# A minibinder against a Porphyromonadaceae GNAT acetyltransferase

The starting design is a 64-residue minibinder that meets its target, a GNAT family acetyltransferase from Porphyromonadaceae, with one helix and two strands. All structures and binding effects here are computed, not measured.

Target sequence: MSFIELYPIPWGQEPPVHLRQIYEDAFPPEERRPWAQLFGLERCEHVAQLILSDGETVGFVVGWELPSSHYFEYLVIDPQRRGQGLGTKVLQRLGQLYDDEYPIVLEAEPAGYSPMAERRLGFYARFGLTVQPFAYRQPPYGEDLPWVDLHLLANRSLQEEDFLRIQQEIHSQVYRIPSPKQSPSDK

Starting binder: MTLEQIMRLVESIRKEFPDALLLLILFRDDEGNEMVRAVIRHEGKVHQHFYRLVDGEFKLVEKR

Computed backbone of the complex, before any changes:
Amino acid sequence: MSFIELYPIPWGQEPPVHLRQIYEDAFPPEERRPWAQLFGLERCEHVAQLILSDGETVGFVVGWELPSSHYFEYLVIDPQRRGQGLGTKVLQRLGQLYDDEYPIVLEAEPAGYSPMAERRLGFYARFGLTVQPFAYRQPPYGEDLPWVDLHLLANRSLQEEDFLRIQQEIHSQVYRIPSPKQSPSDK
Amino acid sequence: MTLEQIMRLVESIRKEFPDALLLLILFRDDEGNEMVRAVIRHEGKVHQHFYRLVDGEFKLVEKR
């Protein structure tokens, strides 16, 4: 059985270079922040962790402890390690670490985007992370990039008021963009 | 701080809390000190310990 550990990434150290290629291959530019912005924040709410399997770095997770949720912006596993159940073990570990009154939330592509998106939604659902019934858009990471239609997933059913509060926190604190006024035309 | 310093802290915590699940969150306090908030899940209980980096080693400064 692989032994999974999470370790923070120290400030002032260069990010792991071999993980950059994995990250940039996994996310199109409109769905990712620039690599240089992913690590090295000194904010107590920013959680950036290397994922080690038996002492070997196999990926990373980036999340935010927000006022109303535990938001995971990125969960990246080296694709050459696929088929070893690492994603399952990492999600189980995160569920154990964040077993409190705040929901775990993340963004995921709708099933219609690709066969992999559909499989990933099914995978998350087995860990209690289900699509919330509200229209969600990920803000642009850059001025010339589009808003992206995604699902917000959570490990408990959210009321609309909770969803709107969580969305506002993600937009304002993670993307540093004000949430639009409430005009839910895409419900 | 360095990964080696963090790994030594983890080893020290695991001597006190065998088989604990750990999450270490880095932050800087109001005085500019490099800090770790350790979330320690051990035997069905959750502990929060706070450490300050002093002379290359993390020293326990608060339990919550």

The binder's first helix lies along the target's Glu5 to Pro10 stretch. Its first strand runs from the target helix bearing Arg93 and Leu97 across to Pro8 and Trp11, while its second strand adds mostly polar contacts. Each variant is made from the best design so far, the incumbent, and compared with it.

## The Trp11 loop and the charged rim

The first variant combines M1F, L26F and E34D. The binder's Met1, at the N-terminus, touches the target's Pro10 and Trp11 and hydrogen-bonds to Gln13. Leu26, on the first strand, rests against target Pro8 and Trp11, and Glu34, on the second, also meets Trp11. Predicted affinity stands far below the incumbent's. Phe1 keeps only Pro10, Phe26 keeps only Trp11, and Asp34 loses touch. Rigid rings may fit this surface poorly, though no replacement is isolated.

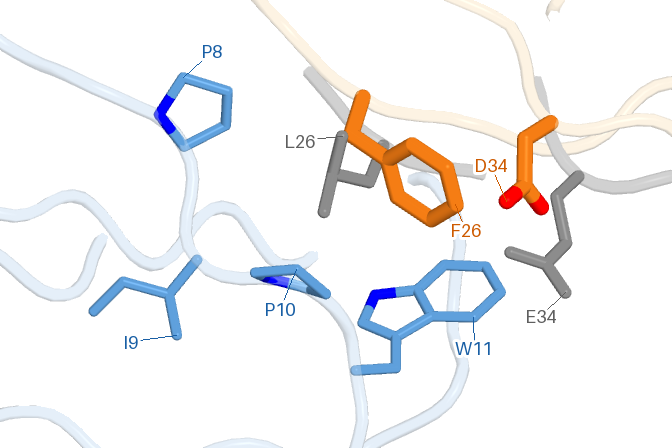
L26F and E34D beside target Pro8, Pro10 and Trp11, with old side chains gray, new ones orange and target residues blue. Only one of the repeated predictions is pictured each time, with dashes for its possible hydrogen bonds; some don't hold up in repeat predictions, and the text doesn't count them.

Next come R14A, E34R and R37E. The binder's helical Arg14 forms a salt bridge with target Glu5, its second-strand Arg37 forms one with Glu65, and Glu34 lies against Trp11. The model expects binding to fall steeply, and cannot place the binder reliably. Removing both bridging arginines is a plausible cause, but there are no trustworthy contacts to check.

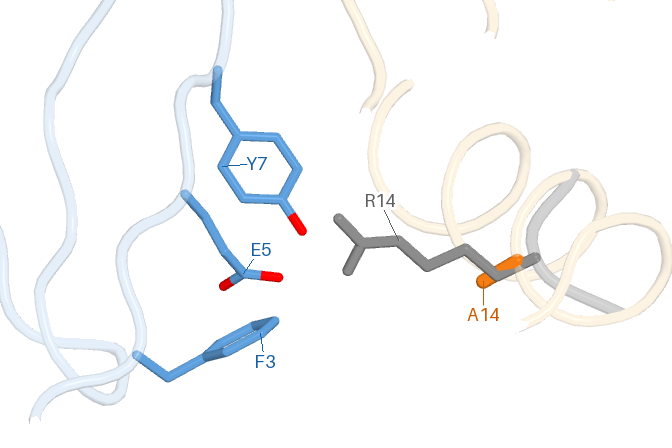
R14A near target Phe3, Glu5 and Tyr7, with the variant laid onto the earlier pose.

R28K changes a first-strand arginine that leans on the target's Trp11 and pairs with Glu42. If it is made, binding is predicted to be comparable, so the starting design stays. Lys28 keeps both interactions and adds a backbone hydrogen bond to Glu42, while binder Arg14 loses its bridge. Lysine probably substitutes because it too offers a long, positively charged chain.

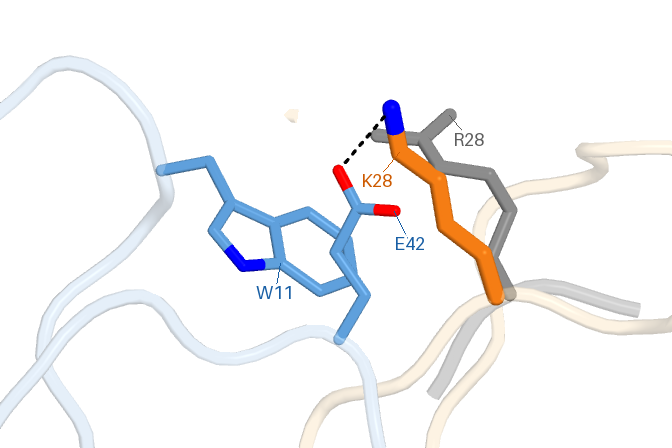
R28K with target Trp11 and Glu42.

The next variant carries L21I, R37Y and R41A. Leu21, on the binder's first strand, touches target Arg93 and Gln96, Arg37 bridges to Glu65, and second-strand Arg41 hydrogen-bonds to the Gln96 backbone. Computed affinity stands below the incumbent's. Ile21 trades Gln96 for Leu97, while Tyr37 and Ala41 make no lasting contact. Losing these polar links together may account for the drop.

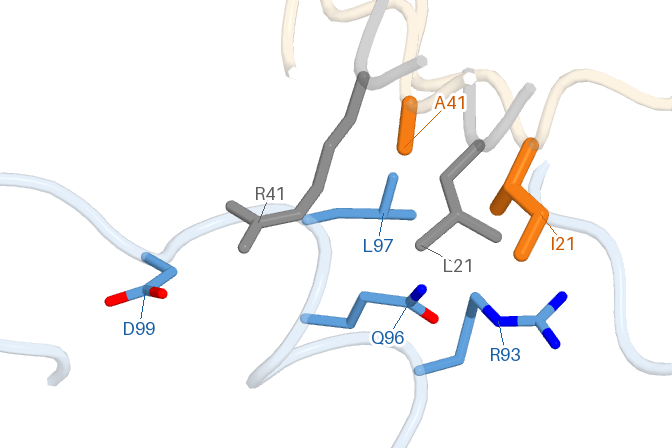
L21I and R41A near target Arg93, Gln96 and Leu97.

R37K alone alters the binder's partner for target Glu65. The model expects binding to hold, and the incumbent is unchanged. Lys37 does not engage the target steadily, which suggests this salt bridge contributes little by itself.

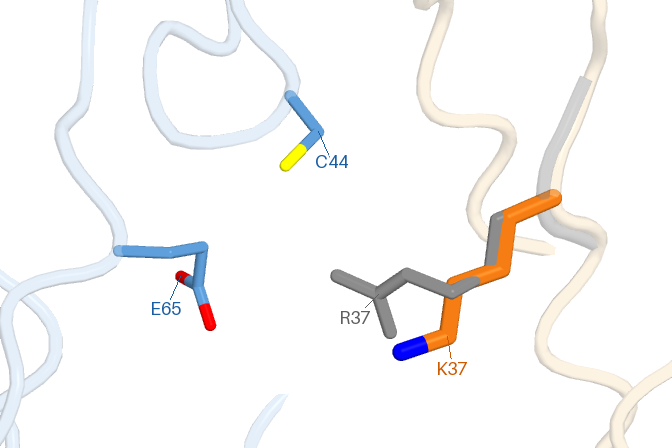
R37K near target Cys44 and Glu65.

## The Pro8 patch and the Leu97 helix

L26I replaces the binder leucine resting on target Pro8 and Trp11. With it, predicted binding is better, and this variant becomes the incumbent. Ile26 touches the same residues, and binder Arg41 now lies against target Leu97. The contacts explain little, but isoleucine's branching near the backbone suits strands and may steady this one.

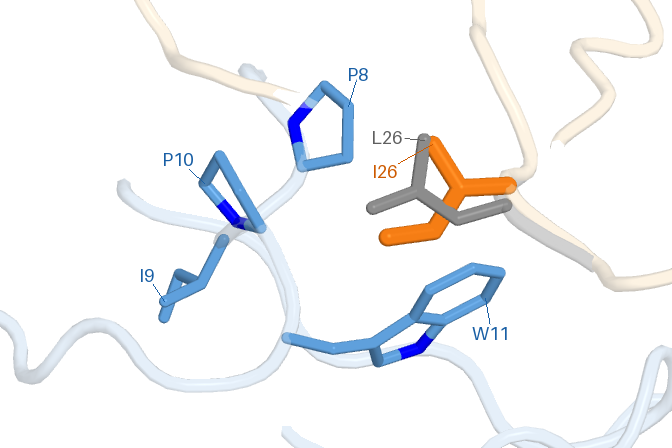
L26I against the target's Pro8 to Trp11 segment.

I6V, R37E and R41K follow together. The binder's helical Ile6 touches target Pro8, Arg37 pairs with Glu65, and Arg41 now lies along Leu97 and Asp99, hydrogen-bonding to their backbones and that of Gln96. Modelled affinity stands level with the incumbent's, so none is kept. Val6 still reaches Pro8, Glu37 makes no stable contact, and Lys41 retains only the Gln96 bond. Since charge reversal at 37 is tolerated here, it seems unlikely to explain the earlier collapse alone.

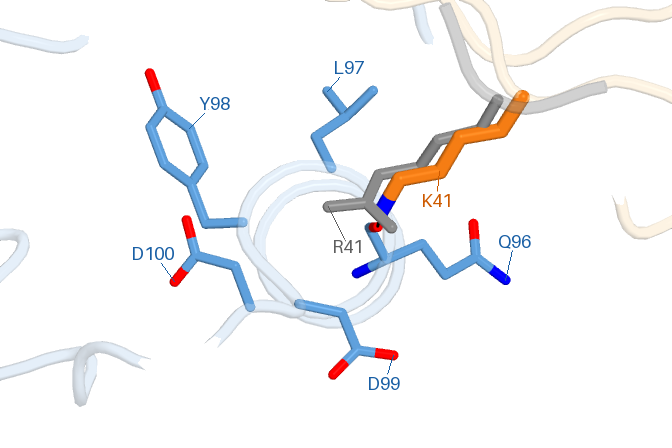
R41K beside target Gln96, Leu97 and Asp99.

I26M swaps the binder isoleucine sitting on target Pro8 and Trp11. The model expects binding to fall, and Ile26 stays. Met26 actually reaches more of the target, adding Ile9 and Pro10, so contacts do not explain the loss. In these surroundings, ordering a flexible side chain may cost more than it returns.

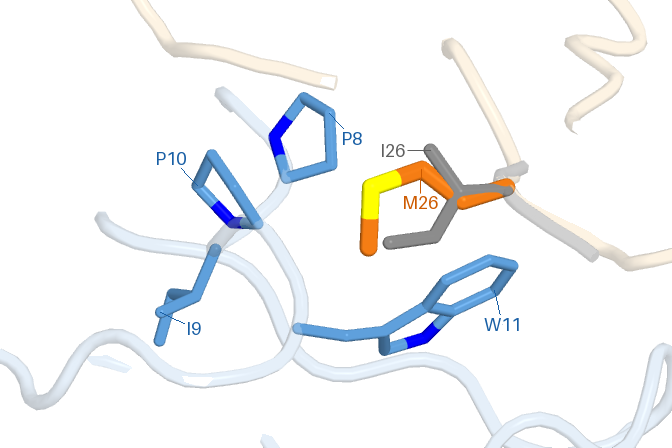
I26M against target Pro8, Ile9, Pro10 and Trp11.

L23T, F27E and R41T make all three positions small or acidic. On the binder's first strand, Leu23 touches target Tyr98 and Phe27 touches Cys44, while Arg41 holds the Gln96 to Asp99 stretch. If these are made, binding is expected to be much poorer. The binder shifts: Thr23 meets target Leu6 and Leu97 and hydrogen-bonds to Arg93, Glu27 disengages, and Thr41 only grazes Arg93. The strand probably needs its hydrophobic side chains to stay seated.

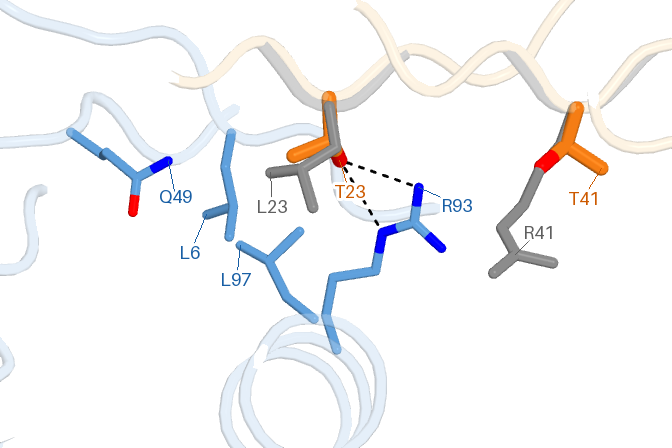
L23T and R41T near target Leu6, Arg93 and Leu97, with the old binder laid onto the new pose.

## Around Trp11 and Tyr7

Another variant joins M1H, R28Y and R37M. The binder's Met1 covers target Pro10 and Trp11, Arg28 meets Trp11 and Glu42, and Arg37 meets Glu65. Predicted affinity falls well short of the incumbent's. His1 keeps only Pro10, Tyr28 keeps only Trp11, and Met37 contacts nothing consistently. As with Phe1, a ring at the N-terminus misses Trp11, which may matter, although both salt bridges vanish too.

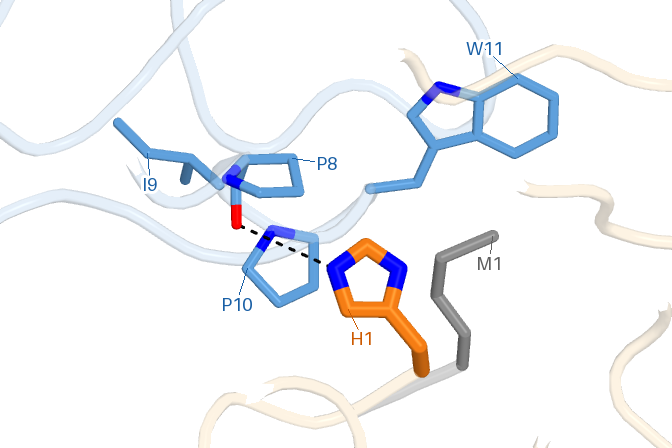
M1H beside target Pro10 and Trp11.

Then come I6F, I26M and R28M. The binder's Ile6 touches target Pro8, Ile26 touches Pro8 and Trp11, and Arg28 touches Trp11 while bridging to Glu42. The model expects binding to rise, and all three are carried forward. Phe6 spreads across Tyr7, Pro8 and Pro10, Met26 spans Pro8 to Trp11, and Met28 keeps Trp11 without the bridge. Together they plausibly form a continuous hydrophobic cover. Because I26M was unfavorable alone, its companions either outweigh it or give it a better setting.

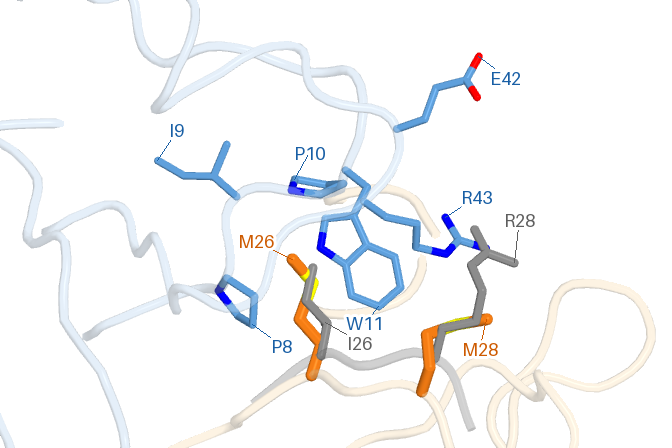
I26M and R28M near target Pro8 to Trp11, Glu42 and Arg43.

## The first strand and its flanks

T2V, L21F and E34L add hydrophobic surface. The binder's Thr2, near the N-terminus, brushes target Pro10 and Gln13, Leu21 touches Arg93 and Gln96, and Glu34 only skims Trp11. With these, predicted binding is far poorer. The binder docks differently, with Phe21 against target Glu65, His70 and Tyr98, and Val2 and Leu34 disengaged. The ring may be too bulky for the original site.

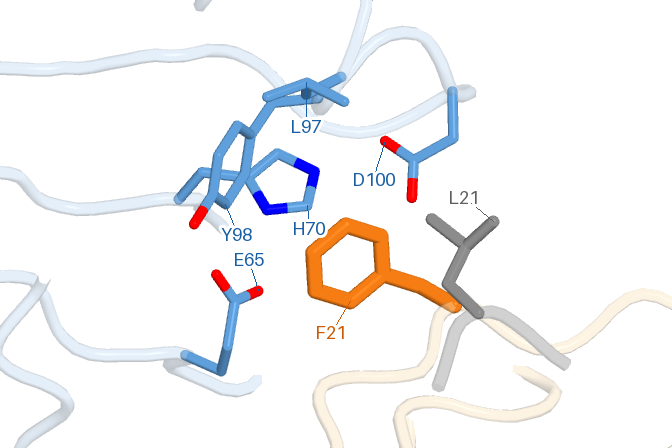
L21F near target Glu65, His70 and Tyr98, with the old binder laid onto the new pose.

L24E, I25F and M26Q rewrite the middle of the binder's first strand, where Leu24 touches target Pro8, Ile25 touches Val47, and Met26 covers Pro8 to Trp11. Computed affinity stands far below the incumbent's. In a different pose, Glu24 scarcely reaches Pro8, Phe25 moves onto Tyr7, Pro8 and Pro10, and Gln26 loses contact. Burying polar groups against a nonpolar patch is a likely penalty.

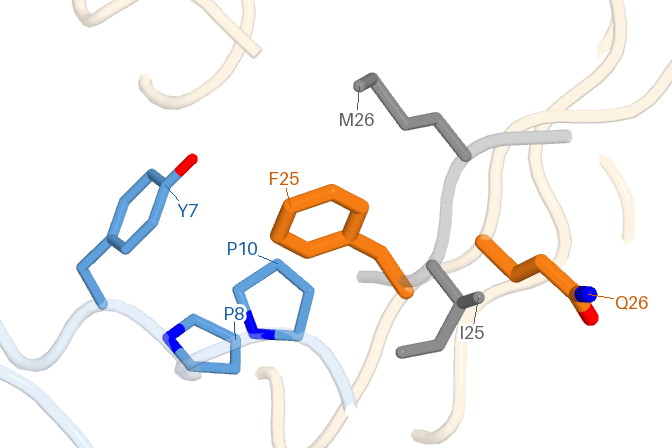
I25F and M26Q near target Tyr7, Pro8 and Pro10, with the old binder laid onto the new pose.

T2S, M7D and R41H act on the flanks. The binder's Thr2 brushes target Pro10 and Gln13, helical Met7 leans on Tyr7, and Arg41 binds along Gln96 to Asp99. The model expects binding to rise, making this the new incumbent. Ser2 remains peripheral, Asp7 forms hydrogen bonds with target Tyr7, including a backbone bond, and His41 keeps only Leu97. The new bonds are an attractive explanation, but the replacements are not separated.

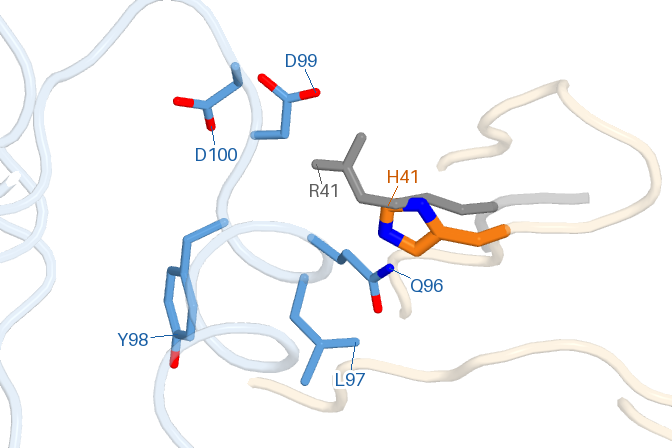
R41H beside target Gln96, Leu97 and Asp99.

L3K, L21R and L23H replace binder leucines: Leu3 in the helix, against target Tyr7 and Pro10, Leu21 against Phe3 and Arg93, and Leu23 against Leu97 and Tyr98. If they are made, binding is expected to be much poorer, and the incumbent stays. No dependable bound arrangement emerges. Lost hydrophobic contact and repulsion from target Arg93 are possible causes.

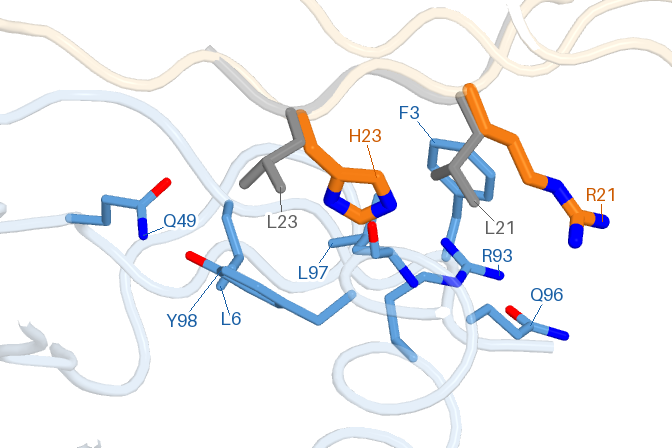
L21R and L23H near target Phe3, Arg93, Leu97 and Tyr98, with the variant laid onto the earlier pose.

## What the target wants

The best design overall carries T2S, I6F, M7D, L26M, R28M and R41H. Its predicted binding is far better than the starting design's, and its interface is modelled with confidence.

Final binder: MSLEQFDRLVESIRKEFPDALLLLIMFMDDEGNEMVRAVIHHEGKVHQHFYRLVDGEFKLVEKR

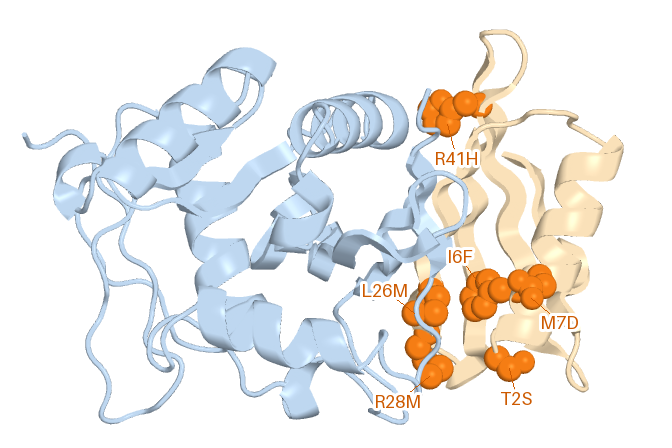
The final complex, with the target pale blue, the binder pale orange and side chains that differ from the start as orange spheres.

The predictions favor a hydrophobic cover over the target's Tyr7 to Trp11 segment, supplied by the binder's Met1, Leu3, Phe6, Val10, Leu24, Met26 and Met28. Position 26 depends on context: isoleucine does best among single replacements, while methionine succeeds alongside Phe6 and Met28. They also favor aliphatic residues at binder positions 21, 23 and 25, facing target Phe3 and Arg93, Leu97 and Tyr98, and Val47, respectively.

At the edges, the favored design has Asp7 hydrogen-bonding to target Tyr7, Arg14 pairing with Glu5, and His41 against Leu97. Salt bridges from binder positions 28 and 37 appear dispensable. The changes to avoid, with the caveat that all were tested in combinations, are polar or charged residues on the first strand's hydrophobic face at 21 and 23 to 27, and rings at 1, 21, 25 or 26.